The target is a Rieske 2Fe-2S domain-containing protein from Actinomycetota.

Target sequence: MLELSFDSLVPGRPLKVNLDGNDVCVARVGDEVFAVGDLCSHADVSLSEGEVEDHFVECWLHGSKFDLRTGEPESFPATTAIPVYKTSRDGDTVTISLPENRK

Starting minibinder: RNLSPRRRRKIFRYYSERYGFKSEEDALRFNDALYIAAILKALGVKLTREDLRRIAERYFGGEEADRIADYMEDFLR

The two are predicted to dock like this:
Amino acid sequence: MLELSFDSLVPGRPLKVNLDGNDVCVARVGDEVFAVGDLCSHADVSLSEGEVEDHFVECWLHGSKFDLRTGEPESFPATTAIPVYKTSRDGDTVTISLPENRK
Amino acid sequence: RNLSPRRRRKIFRYYSERYGFKSEEDALRFNDALYIAAILKALGVKLTREDLRRIAERYFGGEEADRIADYMEDFLR
């Protein structure tokens, strides 16, 4: 379990964090917070170094996009989903944790 | 091709570290060649080594084609 300040998150600017040994890409979209695996499924590239627009994070190598809500790739060349982590918010406190069963 | 300078430098570092590219232009050209192959693979096309060489030759010319195709094959493995 990891806690973050909601106000510290910049919309459209993803953040890399480590949760129990897993690199996680955290993204704020409006009043929502999403957490997905930080490694692009197409290449060993950090998604937190990419761009966020709407509910998608885009890898900077070949432009694969992933839906932050589901982890599913939206565009080629990625074809494999990335993990999605549990998020919750209570005021300014954002909590990120492992899902009970990693899907 | 409307890549920001920051993104261009990231791509250059990425391929320079892995394959030894010495110029940003060559790294970006390799990234474009690899993108074509990656898209074809994602669509289910089974790319042969000859296919990779043909793509490499289009982007780098015949003298470099085998070396570039080796890099592409390694990346796509």

Every structure and binding outcome here comes from computation, not experiment.

## Variant 1: R7V/K10Y

In the binder's first helix, Arg7 and Lys10 lie against target Trp60 and hydrogen-bond to the target backbone, at Trp60 and Glu49 respectively. With R7V/K10Y in place, the binder is predicted to underperform the incumbent, the best design so far. Both new residues still touch Trp60, but the backbone bonds are gone, a plausible cause.

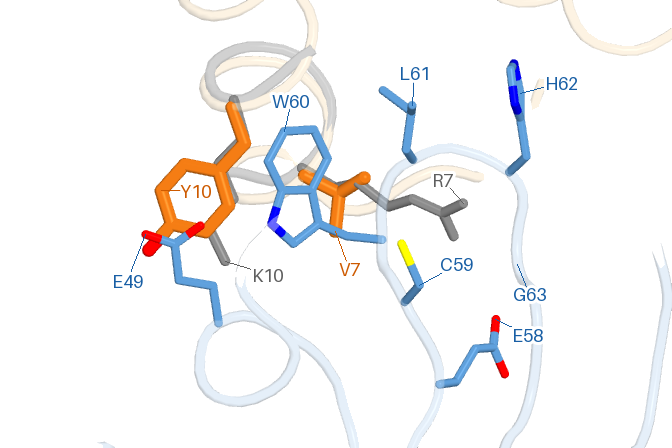
R7V/K10Y near target Glu49 and Trp60, with old side chains gray, new ones orange and target residues blue. Here and below, any dashes link polar atoms that lie close in one sampled model; the description keeps to bonds found in a majority of the models.

## Variant 2: R7V/Y14V

R7V recurs, now with a replacement of binder Tyr14, which hydrogen-bonds to target Asp44 and covers Val45, Trp60 and Leu61. This variant is predicted to be far less able to bind. No reliable bound structure emerges. Two short valines probably cannot span the same hydrophobic surface.

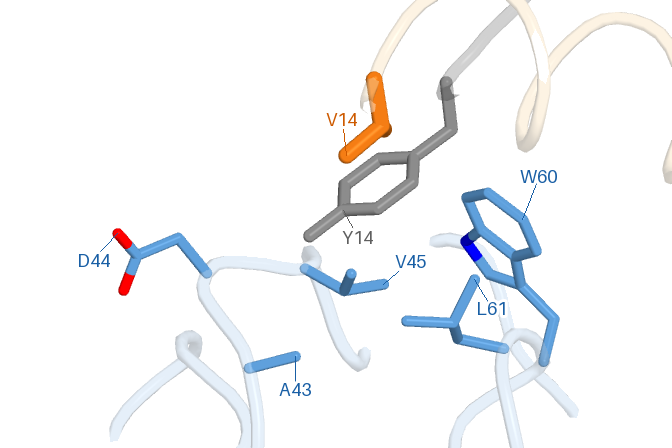
Y14V beside target Asp44, Val45, Trp60 and Leu61.

## Variant 3: A38S/L43K

In the binder's second helix, Ala38 touches target Pro77 and Leu43 touches target Phe76. The prediction for A38S/L43K is tighter binding, making it the new incumbent. Both contacts persist, so they do not explain the gain. Serine stays small, while lysine may offer a hydrocarbon stem to the ring and a charged tip to water.

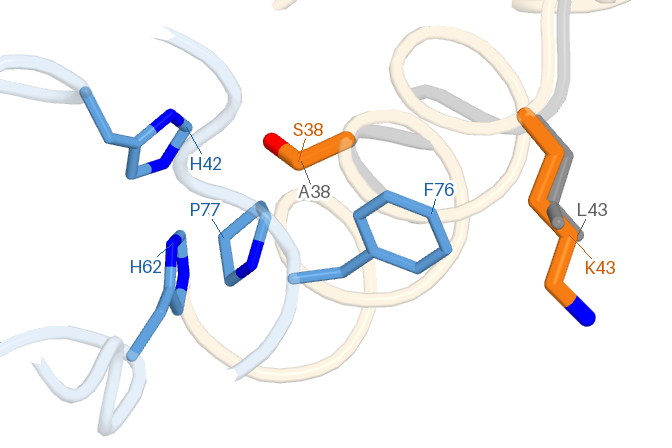
A38S/L43K near target Phe76 and Pro77.

## Variant 4: Y14F/L34Y

In the new incumbent, Tyr14 covers target Val45, Trp60 and Leu61 without its Asp44 bond, and binder Leu34 meets target His62. Y14F/L34Y greatly weakens the modelled association. Phe14 keeps its partners, Tyr34 adds target His42, and binder Ser38 bonds to His42. However, binder Phe75 loses target Ala43 and Leu61, so the larger ring at 34 may be crowding it out.

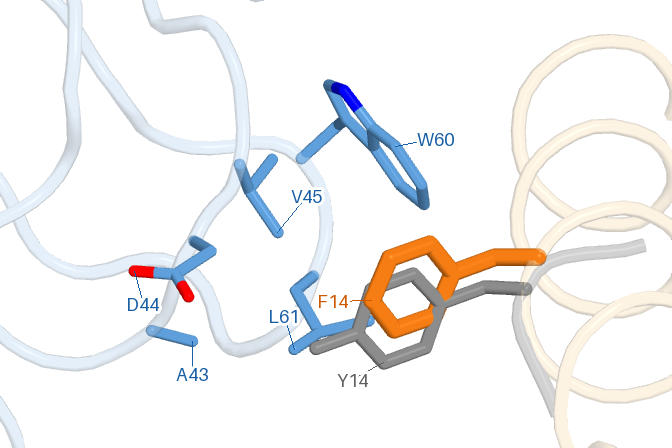
Y14F beside target Val45, Trp60 and Leu61.

## Variant 5: I11V/Y14F

Binder Ile11 rests on target Trp60, one helical turn from Tyr14 on the same patch. With I11V/Y14F, the binder is expected to fall short of the incumbent. The contacts are unchanged and give no clear reason, though each replacement trims away an atom and might loosen the fit.

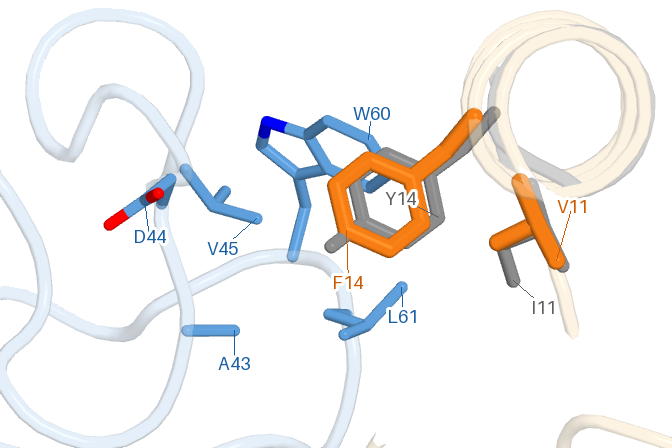
I11V/Y14F near target Val45, Trp60 and Leu61.

## Variant 6: N31M/Y35S

Binder Asn31 hydrogen-bonds to the backbone of target Leu61 and to His62, against which binder Tyr35 also lies. N31M/Y35S is predicted to leave the binder much less able to bind. The model finds no dependable placement. Methionine lacks asparagine's amide and serine lacks tyrosine's ring, so the hold on His62 probably suffers twice.

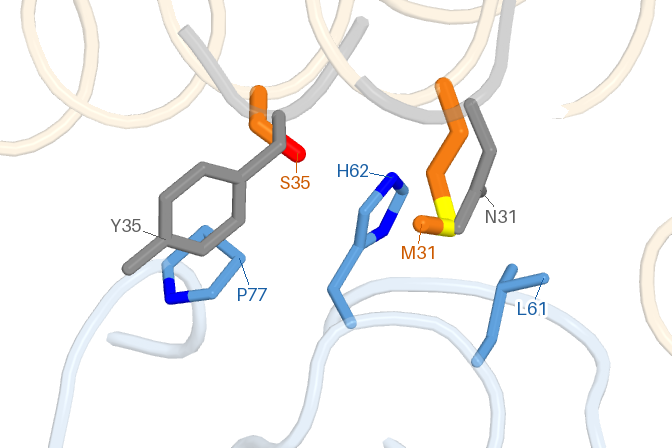
N31M/Y35S near target Leu61, His62 and Pro77.

## Variant 7: Y14F/K43F

Binder Tyr14 covers the patch around target Trp60, while binder Lys43 lies on target Phe76. The Y14F/K43F variant is probably looser than the incumbent, by prediction. Both phenylalanines keep the old contacts, and binder Ser38 bonds to target His42, leaving the decline unexplained. Y14F has now appeared in three weaker variants, casting suspicion on the missing hydroxyl without isolating it.

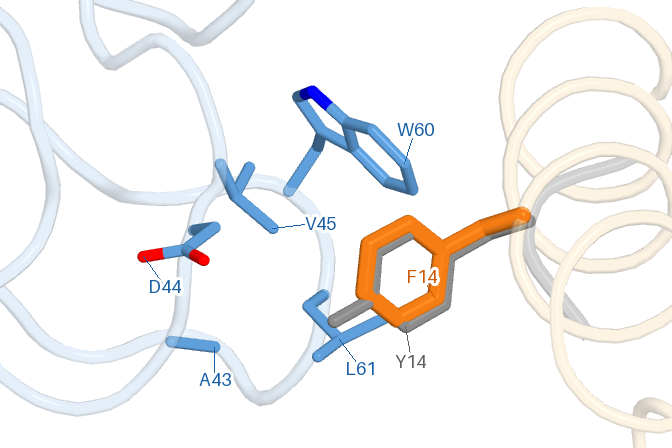
Y14F with target Asp44, Val45, Trp60 and Leu61.

## Variant 8: N31Q/S38H

Binder Asn31 bonds to target Leu61 and His62, and binder Ser38 touches target Pro77. Relative to the incumbent, N31Q/S38H sharply weakens the computed association. No trustworthy complex results. Glutamine retains the amide but may hold it too far out, and histidine may be too bulky for position 38.

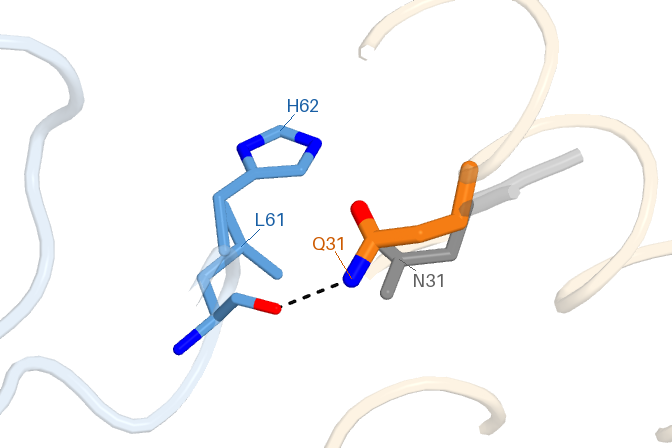
N31Q beside target Leu61 and His62.

## Variant 9: S38L/K43L

Binder Ser38 and Lys43 contact target Pro77 and Phe76 respectively. With S38L/K43L, the binder appears in the model to underperform the incumbent. Leu43 keeps Phe76 and Leu38 adds target His62, but binder Ala42 leaves Pro77 and binder Phe75 leaves target Ala43. Bulk at 38 may prop the surfaces apart, although the return to Leu43 could also contribute.

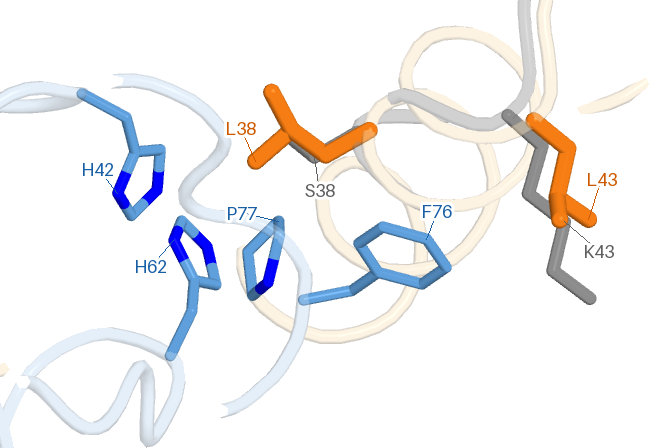
S38L/K43L near target His62, Phe76 and Pro77.

## Variant 10: I11L/Y15D

Binder Ile11 sits on target Trp60, and binder Tyr15 on target Leu61. I11L/Y15D is predicted to leave the binder far less able to bind. Its position on the target becomes uncertain. A carboxylate beside a leucine is probably costly to strip of water, and the altered branching at 11 may add to the problem.

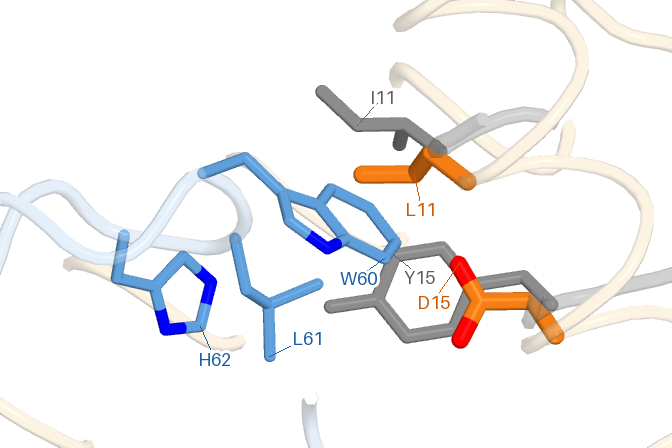
I11L/Y15D near target Trp60 and Leu61.

## Variant 11: R7K/S38M

Binder Arg7 lies along target Trp60 and bonds to its backbone, while binder Ser38 meets target Pro77. The forecast for R7K/S38M is much looser binding. Lys7 only grazes Trp60, perhaps for want of arginine's flat guanidinium group.

Met38 reaches target His42, His62 and Pro77, but the binder loses contacts from Ala42 to Pro77, from Phe75 to target Ala43, and from the Asn31 backbone to His62. As with leucine, a large residue at 38 seems to displace its neighbors.

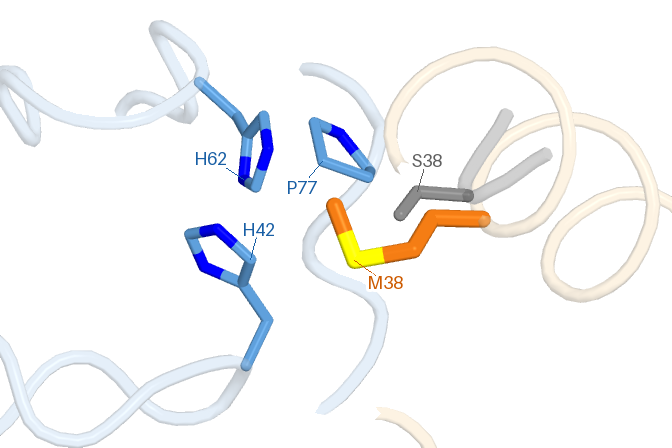
S38M beside target His42, His62 and Pro77.

## Variant 12: N31H/F75W

Binder Asn31 bonds to target Leu61 and His62, while Phe75, in the binder's fourth helix, touches target His42, Ala43 and Leu61. N31H/F75W weakens the predicted association. His31 keeps the Leu61 backbone bond but merely rests against His62, and Trp75 trades Leu61 for His62. New bonds from binder Arg7 to the Leu61 backbone and from binder Tyr15 to His62 apparently do not compensate.

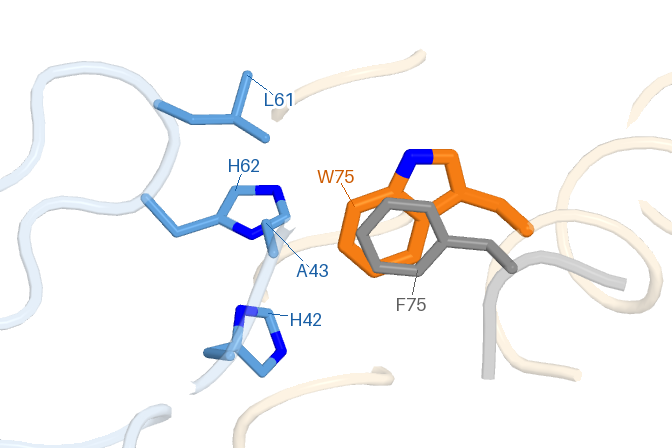
F75W among target His42, Ala43, Leu61 and His62.

## Variant 13: Y14V/L34F

Binder Tyr14 spans target Val45, Trp60 and Leu61, and binder Leu34 touches target His62. With Y14V/L34F, the binder is expected to fall far below the incumbent. Val14 reaches only Trp60. Phe34 spreads onto target His42, Ala43 and Leu61, but binder Phe75 loses Leu61 and binder Arg7 no longer packs against Trp60. Lost coverage and crowding probably both matter.

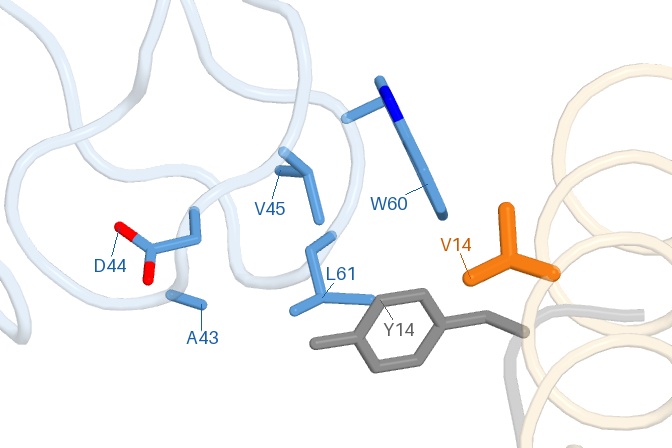
Y14V near target Val45, Trp60 and Leu61.

## Variant 14: R1Q/K10L

Binder Arg1 has no lasting target contact, while Lys10 touches target Trp60 and bonds to the backbone of target Glu49. R1Q/K10L is predicted to leave the binder better able to bind, and becomes the incumbent. Gln1 stays clear of the target, and Leu10 nestles against Glu49 and Trp60. Binder Arg6 takes over the backbone bond, and binder Ser38 bonds to target His42. Leucine may suit the indole while a neighbor does the polar work, though its effect is not isolated.

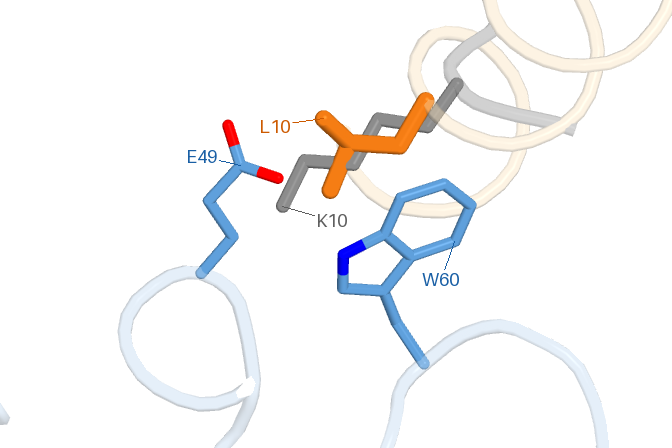
K10L beside target Glu49 and Trp60.

## Variant 15: Y15L/I39M

Binder Tyr15 touches target Leu61, and binder Ile39 lies on target Phe76 and Pro77. Y15L/I39M is predicted to be about indistinguishable from the incumbent, which stays. Leu15 has no persistent contact, Met39 keeps both partners, and binder Phe75 gains target His62. The contact at 15 may be dispensable, or its loss may be offset.

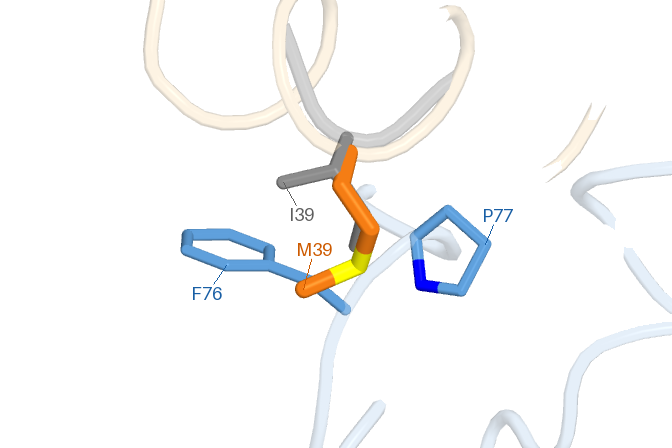
I39M beside target Phe76 and Pro77.

## Variant 16: F30L/I39V

Binder Phe30 makes no consistent target contact, while Ile39 meets target Phe76 and Pro77. F30L/I39V strengthens the computed association and is carried forward. Leu30 remains outside the interface, Val39 only brushes its partners, and binder Phe75 gains target His62. That contact also appeared in the previous variant, so it is no sufficient explanation. Smaller side chains may let the helices settle better.

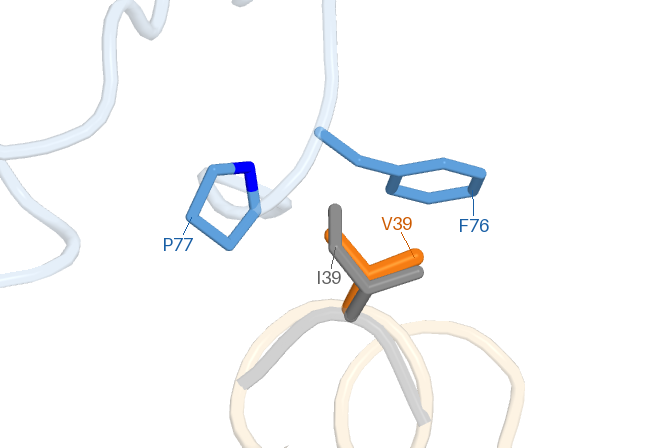
I39V beside target Phe76 and Pro77.

## Variant 17: Y15F/L34R

Binder Tyr15 rests on target Leu61, and binder Leu34 now only skims target His62. With Y15F/L34R, the binder is predicted to underperform the incumbent by a wide margin. Phe15 just reaches Leu61, and Arg34 makes faint contact with Leu61 and His62. Since leucine at 15 seemed tolerable, the likelier cause is a long, charged residue at 34 with no evident partner.

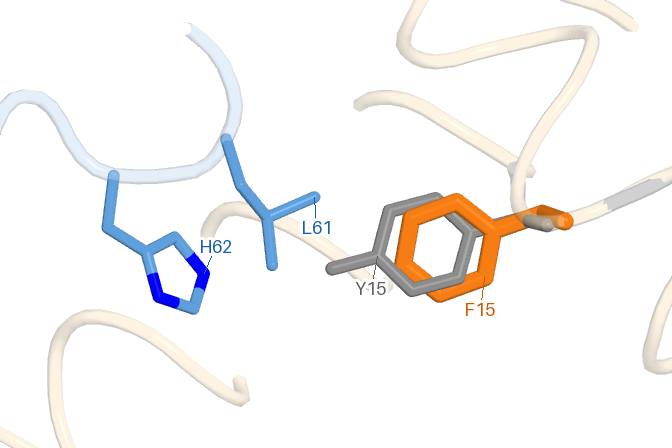
Y15F near target Leu61 and His62.

## Variant 18: N31F/A42E

Binder Asn31 bonds to target Leu61 and His62, and binder Ala42 sits against target Phe76 and Pro77. N31F/A42E is expected to leave the binder much less able to bind. No convincing bound arrangement is found. Phenylalanine cannot replace the amide's hydrogen bonds, and glutamate probably fits poorly against two nonpolar rings.

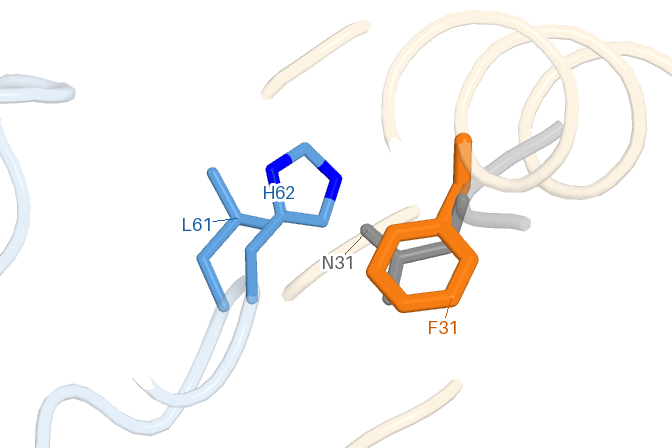
N31F beside target Leu61 and His62.

## The resulting design

The best design is variant 16, which carries R1Q/K10L/F30L/A38S/I39V/L43K. It is predicted to bind far better than the starting design, with a confidently modelled interface.

Final sequence: QNLSPRRRRLIFRYYSERYGFKSEEDALRLNDALYIASVLKAKGVKLTREDLRRIAERYFGGEEADRIADYMEDFLR

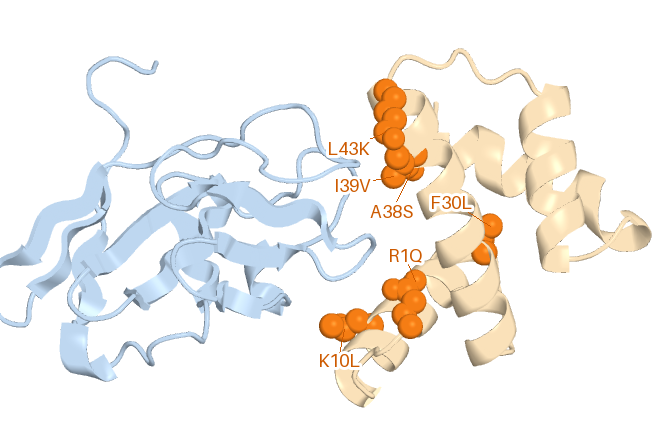
The final complex, with the target pale blue, the binder pale orange and side chains that differ from the start as orange spheres.

## What the target wants

Replacements always came in pairs, so preferences at single positions are inferences. On the target's Val45, Trp60 and Leu61 patch, the predictions favor nonpolar cover from binder Leu10, Ile11, Tyr14 and Tyr15, with some latitude at 15. Arginines line the edge. In the final model, binder Arg6, Arg7 and Arg13 form salt bridges with target Glu51, Glu58 and Glu49 respectively, and the first two also bond to the target backbone.

Around target His62, the predictions favor binder Asn31 for hydrogen bonding, the rings of Tyr35 and Phe75 for packing, and no enlargement of Leu34. Toward target His42, Phe76 and Pro77, they favor small binder residues, namely Ser38, Val39 and Ala42, with Lys43 alongside Phe76.

The predictions argue against replacing binder Arg7, Tyr14 or Asn31, adding bulk at 34 or 38, and putting acids at 15 or 42. Extra contacts from a larger side chain repeatedly come at a neighbor's expense, so the models favor a close fit across the whole interface.